# Nanobody design against a Streptomyces DUF1876 protein

A glutamate on a β-strand, flanked by aromatic, serine and arginine side chains, lay within the site studied on this DUF1876 domain-containing protein from Streptomyces. Every structure and binding change below was computed, and none was measured at the bench.

Target sequence: MGMQMKTTDDPLLVEIHDESGLIGSLFYVSRDEDDPDDTDEGWTAELRGFAYGVSRSTDYHPTATEAFAAARSLYDELLAVRRTAERFHRDQPIRTISTPMGGQPR

Starting nanobody: EVQLVESGGGLVQPGGSLRLSCAASGFTFHKYAMSWVRQAPGKGLEWVATIFRVGTIADYVDSVQGRFTISRDNAKKSLYLQMNSLRAEDTAVYYCARVNTGSWDPEEVFAKRGQGTLVTVSS

Folding the sequences together gives this model.
Amino acid sequence: MGMQMKTTDDPLLVEIHDESGLIGSLFYVSRDEDDPDDTDEGWTAELRGFAYGVSRSTDYHPTATEAFAAARSLYDELLAVRRTAERFHRDQPIRTISTPMGGQPR
Amino acid sequence: EVQLVESGGGLVQPGGSLRLSCAASGFTFHKYAMSWVRQAPGKGLEWVATIFRVGTIADYVDSVQGRFTISRDNAKKSLYLQMNSLRAEDTAVYYCARVNTGSWDPEEVFAKRGQGTLVTVSS
């Protein structure tokens, strides 16, 4: 199992895939020059989480290669969190947004 | 100061459509995933849809999959929800929420949201 990069027509945007399909993006982020408090700049990845459409992102890196390495570590973390949640589900339900909302997680 | 202002709600008959909008300010919009969440009268908060920072990845709760489309315009700092084939059970206050990626607790994930816009689906 593994993450694979797939290039796009945008040189600052790379798709990230695994066996389930498209799971995230690796992309370059510039500072917002109109916001003096915005100091973040560089390559980052955003990966699909396991509930509520929640994503997780890496920190910013000078190169796409460094950001992808960080994305692999994040991916391994997300898989570990998922395995832990599945063990709790076997013994107790995975925590969800309240049942009165009528929605089902997943 | 983070501000999220929803608009576009109203009264619509079952099977109808509405398009919700959200104007964002006070934060760097394109650096956050964004969500729509809703709350029906007397019920808890329900996640509806999330769109990722780049805007090509979106996820939906099963009950709206195929009927609702989330989108964003990073240049206009705006988030949208196109709602088609509306049903009575879609009646709720809809909130635009900035996703807190530092938490797995759904109450914290969607804590930053606006005042909401009411959608009523009724004959």
């Amino acid at each position: 199992m593994g993450m694979q990069m797939k290039t796009t027509d945008d040189p600052l945007l790379v798709e990230i895939h695994d066996e389930s399909g498209l799971i995230g993006s690796l992309f370059y982020v510039s500072r917002d020059e109109d916001d003096p408090d915005d100091t973040d700049e560089g390559w980052t990845a955003e990966l699909r989480g396991f509930a509520y459409g929640v994503s997780r992102s890496t920190d910013y890196h000078p190169t796409a290669t460094e950001a992808f390495a960080a994305a692999r570590s994040l991916y391994d973390e997300l898989l570990a969190v998922r395995r832990t949640a599945e063990r709790f589900h076997r013994d107790q339900p995975i925590r969800t947004i309240s049942t009165p909302m009528g929605g089902q997680p997943r | 100061e983070v501000q999220l202002v929803e608009s576009g709600g109203g009264l619509v008959q079952p099977g109808g459509s509405l398009r919700l909008s959200c104007a964002a300010s006070g934060f760097t919009f394109h650096k956050y995933a964004m969500s729509w969440v809703r709350q029906a009268p007397g019920k808890g908060l329900e996640w509806v849809a999330t769109i990722f920072r780049v805007g090509t990845i979106a996820d939906y709760v099963d009950s709206v999959q195929g009927r609702f489309t989330i989108s964003r315009d990073n240049a206009k700092k705006s988030l949208y929800l196109q709602m088609n084939s509306l049903r009575a059970e879609d009646t709720a206050v809809y909130y635009c929420a900035r996703v807190n990626t530092g938490s797995w607790d759904p109450e914290e994930v969607f804590a930053k949201r606006g005042q909401g816009t009411l959608v009523t689906v009724s004959s």

Numbering is sequential along each chain and follows no antibody scheme. At the start, CDR2 lay across that glutamate, target Glu46, and CDR1 faced an acidic target loop. CDR3 and framework Trp47 met the loop bearing target Tyr52. Each design was made from the parent, meaning the best sequence so far.

Design 1. H30Q replaced a CDR1 histidine that grazed target Val29 and Ser30. The model suggested that affinity stayed about where it was. Gln30 only brushed target Ser30 and Asp32, apparently trading one marginal contact for another.

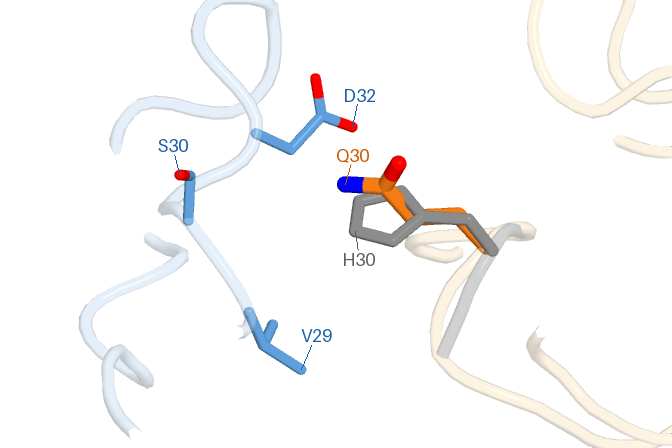
H30Q near target Val29, Ser30 and Asp32, with the old side chain gray, the new one orange and target residues blue. Dashes in these pictures mark polar contacts in a single prediction; the description keeps to bonds found in a majority of the models.

Design 2. F52P/V54A changed CDR2, where Phe52 lay against target Glu46, Leu47, Arg48 and Ser55, and Val54 against target Leu13 and Phe27. When modeled, the complex was essentially unaffected. Pro52 retained target Glu46 and Ala54 retained target Phe27. New contacts from binder Arg53, Thr56 and Ile57 may have offset the losses.

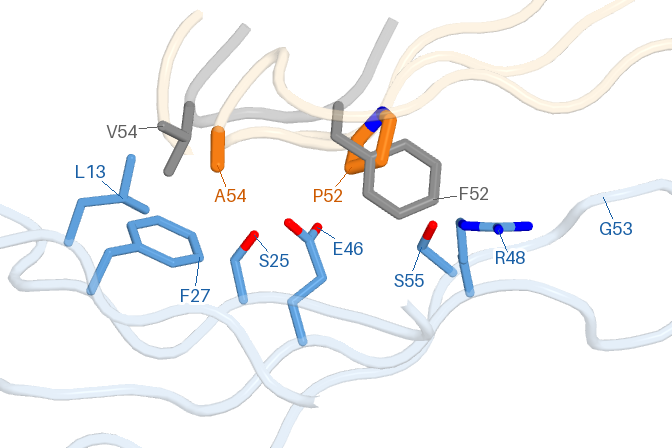
F52P/V54A with target Leu13, Phe27, Glu46 and Arg48.

Design 3. R53Y/I57T also altered CDR2. Arg53 had rested on target Phe27 and hydrogen-bonded to Glu46, Ser57 and Tyr60, while binder Ile57 touched target Leu22 and Gly24. Predicted binding was greatly diminished. The nanobody could not be placed reliably, leaving no contacts to explain the loss.

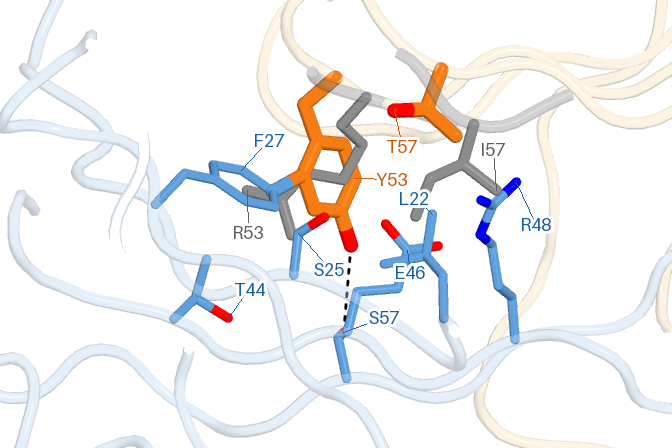
R53Y/I57T with target Leu22, Phe27 and Glu46.

Design 4. F52L/T56S replaced the ring over target Glu46 and a threonine that skimmed target Ser25. The variant was predicted to bind about as strongly as the parent. Leu52 still met target Glu46 and Ser55, and binder Ser56 stayed peripheral, suggesting that the ring was dispensable.

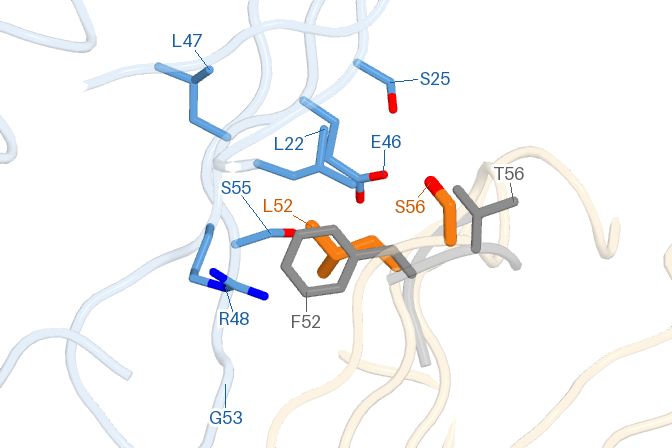
F52L/T56S with target Ser25, Glu46 and Ser55.

Design 5. R53Y/P106N changed the arginine beside target Glu46 and a CDR3 proline touching target Tyr52 and Ile97. The model put affinity far lower than before. No trustworthy arrangement emerged, though sharing R53Y with design 3 made the arginine's removal a likely cause.

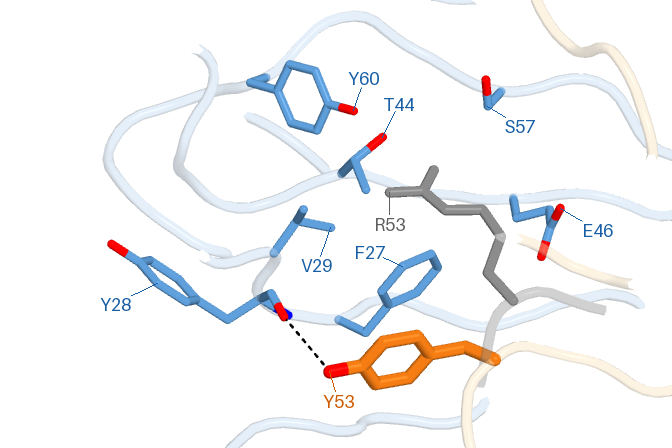
R53Y with target Phe27, Glu46 and Tyr60.

Design 6. T101E/S103G altered CDR3, where the Thr101 backbone hydrogen-bonded to target Arg56 and Ser103 had no lasting partner. The modeled complex was stabilized, and this became the parent. In a shifted pose, Glu101 hydrogen-bonded to target Ser55 and Ser57, including the latter's backbone, while Gly103 stayed free. A carboxylate accepts several hydrogen bonds, which plausibly outweighed repulsion from nearby target Glu46, though the glycine's flexibility may also have helped.

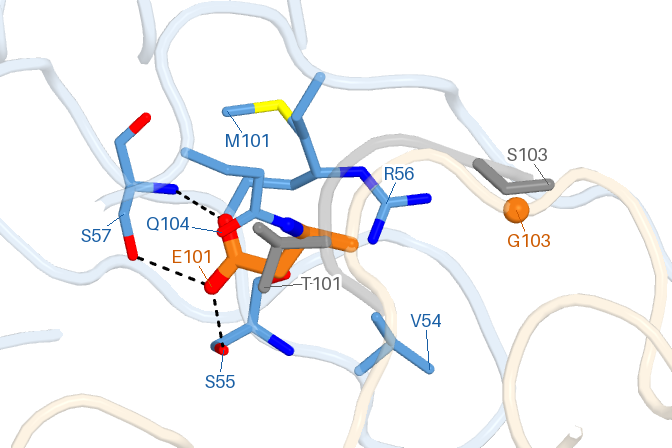
T101E/S103G with target Ser55, Arg56 and Ser57.

Design 7. E101T/V109A removed that serine-bound glutamate and shortened a valine at the edge of target Val54. Computed binding was diminished. The nanobody moved, Thr101 only skimmed the target serines, and binder Arg53 lost a salt bridge to target Glu46. Ala109 remained marginal, so losing the glutamate was the likelier cause.

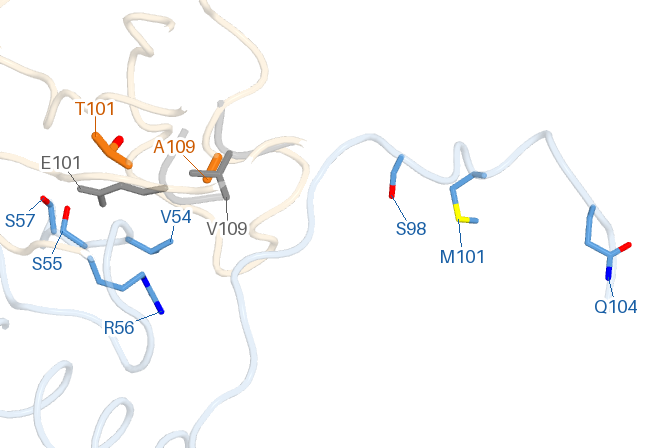
E101T/V109A with target Val54, Ser55 and Ser57.

Design 8. V54T/W104Y replaced a valine against target Leu13, Ser25 and Phe27, and a CDR3 tryptophan against target Ser98 and Pro100. In the model, the variant seemed to bind about as well as the parent. Thr54 kept target Phe27 and Tyr104 found target Arg95, suggesting that neither position needed an exact fit.

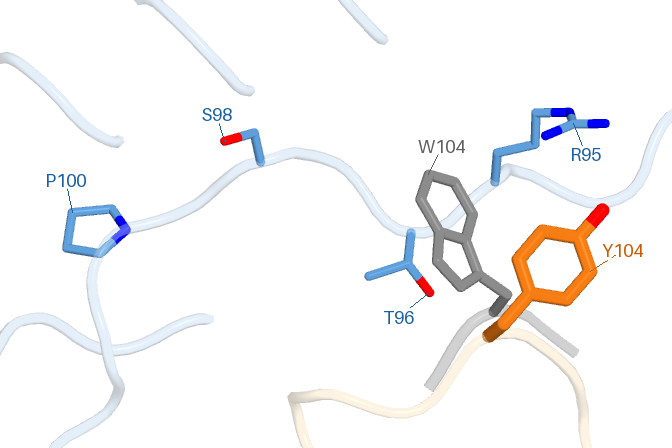
W104Y with target Arg95, Ser98 and Pro100.

Design 9. K31E/I57R changed a CDR1 lysine salt-bridged to target Asp38 and the isoleucine touching target Leu22, Gly24 and Arg48. The model suggested much lower affinity. Glu31 reached target Tyr60 but sat near Asp38 and Asp40, binder Arg57 faced target Arg48, and the pose shifted. Like-charge repulsion at either site could have been responsible.

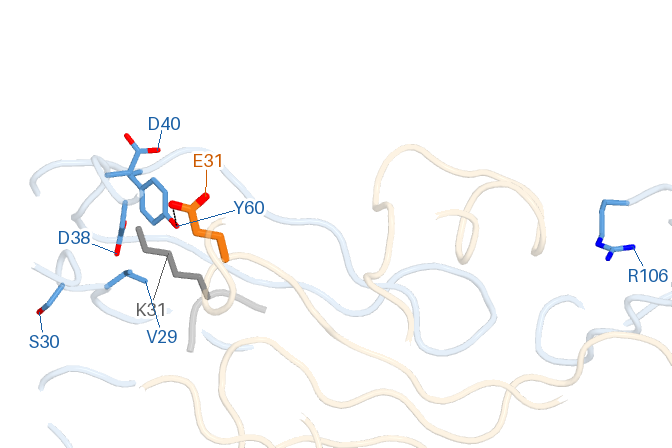
K31E with target Asp38, Asp40 and Tyr60.

Design 10. A33N enlarged a CDR1 alanine that scarcely reached target Glu46 and Ser55. When modeled, the complex was strongly destabilized. Asn33 hydrogen-bonded to both, but the nanobody shifted and its Arg53 lost packing and a backbone hydrogen bond with target Glu46. The added bulk probably displaced more valuable interactions than it supplied.

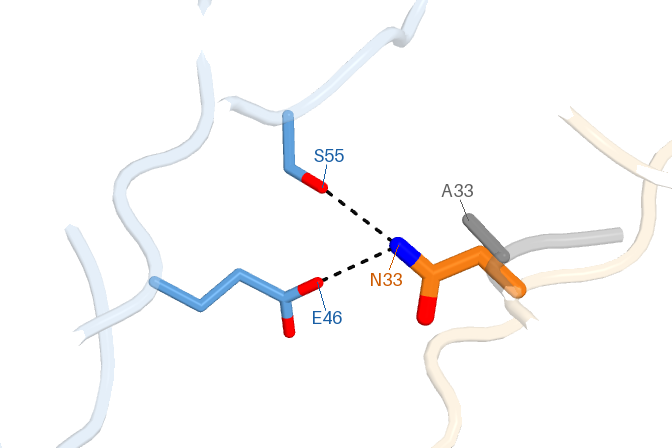
A33N with target Glu46 and Ser55.

Design 11. V54T alone put a hydroxyl on the side chain facing target Leu13, Ser25 and Phe27. Predicted binding was preserved. Despite a shift in pose, Thr54 still met target Leu13 and Phe27, presumably because threonine shares valine's branched shape.

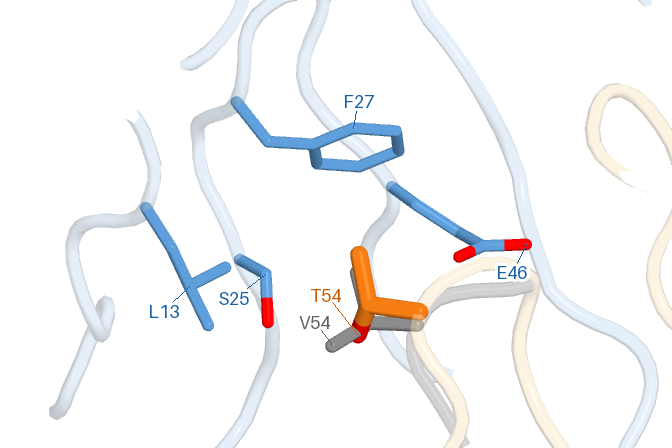
V54T with target Leu13, Ser25 and Phe27.

Design 12. V54Y/E101H replaced the valine on target Leu13 and Phe27 and the glutamate bonded to target Ser55 and Ser57. The variant was expected to bind less strongly than the parent. In an altered pose, Tyr54 kept both hydrophobic partners and hydrogen-bonded to target Asp10. His101 reached only target Ser55, so the missing bonds to Ser57 offered the simpler explanation.

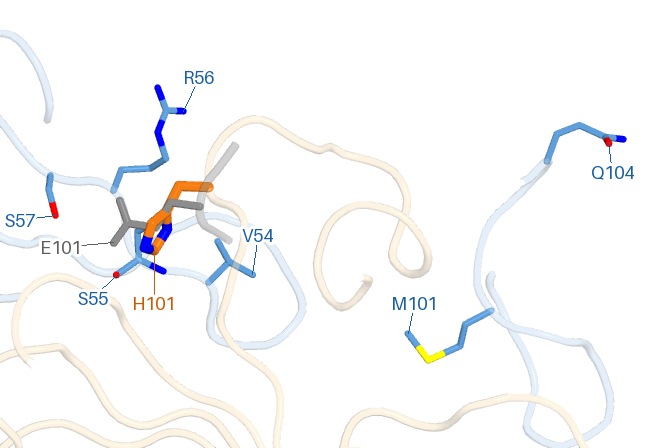
E101H with target Ser55, Arg56 and Ser57.

Design 13. W104E/P106I changed the tryptophan on target Ser98 and Pro100 and a proline that by now lacked a stable contact. The model suggested higher affinity, and this became the parent. Ile106 settled against target Tyr52, binder Val99 and Phe110 gained target Val54, and Glu104 had no regular partner. Better hydrophobic coverage of this target loop was a plausible reason, although the two substitutions were not separated.

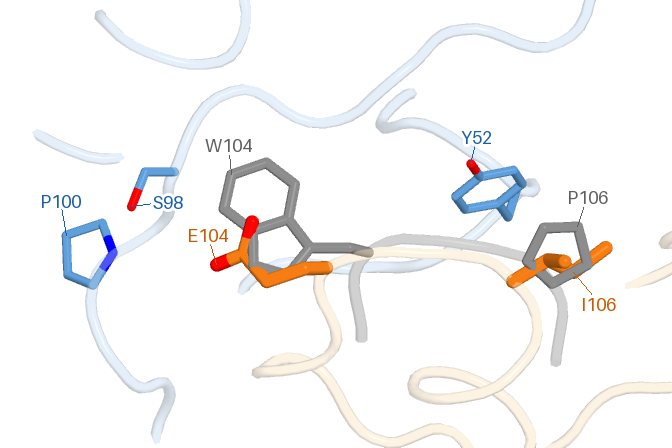
W104E/P106I with target Tyr52, Ser98 and Pro100.

Design 14. I57W/I106R replaced isoleucines touching target Leu22 and Tyr52, respectively. The modeled complex was greatly destabilized. Trp57 lay against target Ile23, Gly24 and Arg48, and binder Arg106 still met target Tyr52, but binder Arg53 lost its backbone bond to target Glu46. The indole may have disturbed CDR2, or the new charge may have suited its hydrophobic surroundings poorly.

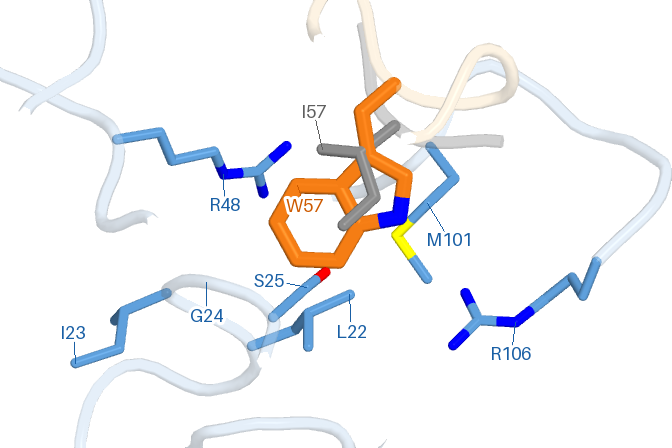
I57W with target Leu22, Ile23, Gly24 and Arg48.

Design 15. R53N/I57Y removed the arginine, now salt-bridged to target Glu46 and hydrogen-bonded to Thr44, Ser57 and Tyr60, along with the isoleucine on target Leu22. Computed binding was sharply diminished. The pose moved, and Asn53 kept only target Phe27. Tyr57 added a hydrogen bond to target Glu15, apparently too little to replace the arginine's network.

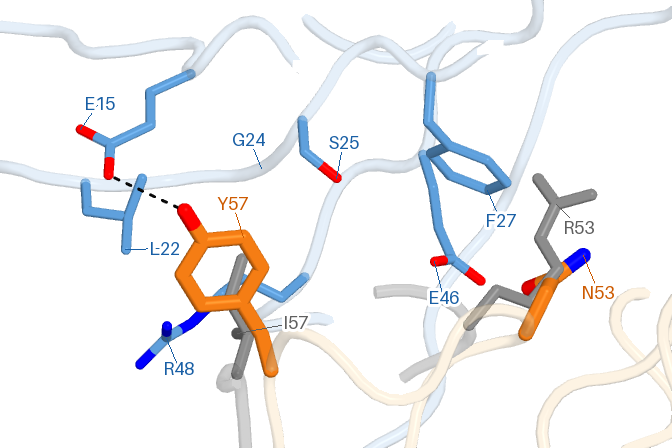
R53N/I57Y with target Glu15, Leu22, Phe27 and Glu46.

Design 16. V99T/I106A changed CDR3 side chains resting on target Val54 and Tyr52, respectively. The variant was predicted to bind more weakly than the parent. Both contacts vanished, as did that of binder Phe110 with target Val54, consistent with this patch preferring sizable nonpolar partners.

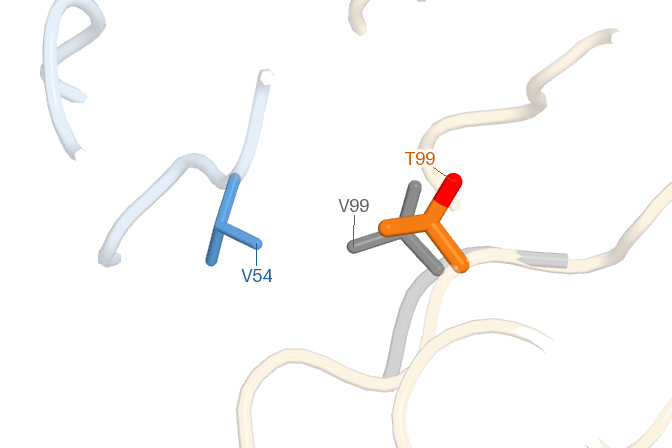
V99T with target Val54.

Design 17. R53Y/E101Q replaced two charged residues that bonded to target Glu46, Ser55 and Ser57 between them. The model left affinity far below the parent's. In a shifted pose, Tyr53 touched target Phe27 and Val29 without polar bonds, while Gln101 held target Arg56 and the Ser57 backbone but lost Ser55. Tyrosine probably could not stand in for a positively charged donor of several hydrogen bonds.

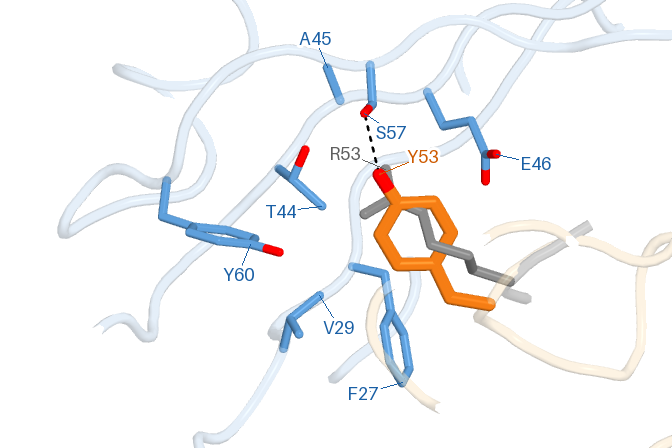
R53Y with target Phe27, Val29 and Glu46.

Design 18. H30Y replaced the histidine, which in this parent hydrogen-bonded to the backbone of target Ser30. When modeled, the complex was stabilized, and the substitution was kept. Tyr30 bonded to the backbone of target Ser30, Arg31 and Asp32, and binder Val109 gained contact with target Val54. Tyrosine's longer reach may explain a gain that glutamine had not given in an earlier parent.

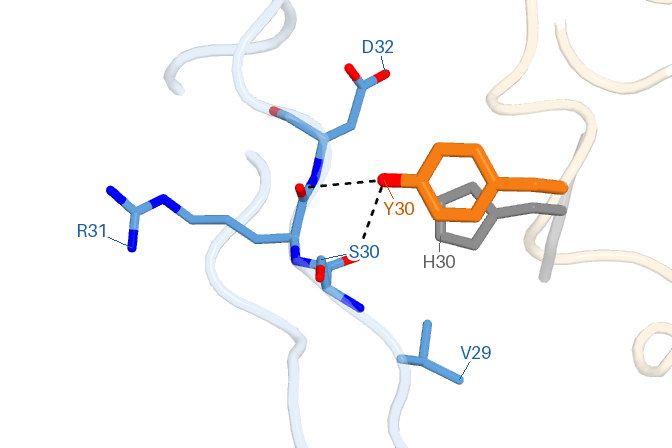
H30Y with target Ser30, Arg31 and Asp32.

Design 18 was the best overall, carrying H30Y/T101E/S103G/W104E/P106I. Its interface was modeled with confidence, and its predicted binding was far better than that of the starting nanobody.

Final sequence: EVQLVESGGGLVQPGGSLRLSCAASGFTFYKYAMSWVRQAPGKGLEWVATIFRVGTIADYVDSVQGRFTISRDNAKKSLYLQMNSLRAEDTAVYYCARVNEGGEDIEEVFAKRGQGTLVTVSS

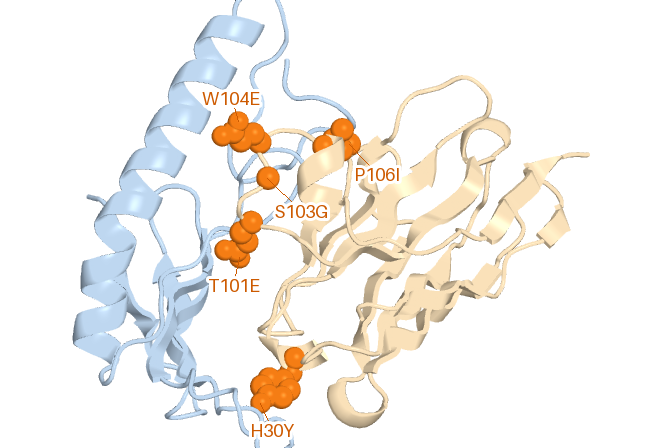
The final complex, with the target pale blue, the binder pale orange and side chains that differ from the start as orange spheres.

Overall, the predictions favored a polar center around target Glu46. Binder Arg53 supplied the countercharge and several hydrogen bonds, Glu101 engaged target Ser55 and Ser57, and a small Ala33 appeared to leave the arginine room. Every design lacking Arg53 fared far worse, although each carried a second substitution.

Around that center, they favored nonpolar Val99, Ile106, Val109 and Phe110 over target Tyr52 and Val54, with framework Trp47 alongside, and binder Ile57 against target Leu22. At the acidic target loop, they favored Tyr30 for backbone hydrogen bonds and Lys31 for its positive charge. Binder positions 52, 54 and 104 tolerated several side chains. The changes to avoid, as modeled, were enlarging position 33 and, on the evidence of paired substitutions, an acid at 31, a large aromatic or positive residue at 57, and weakening the hydrophobic contacts at 99 and 106.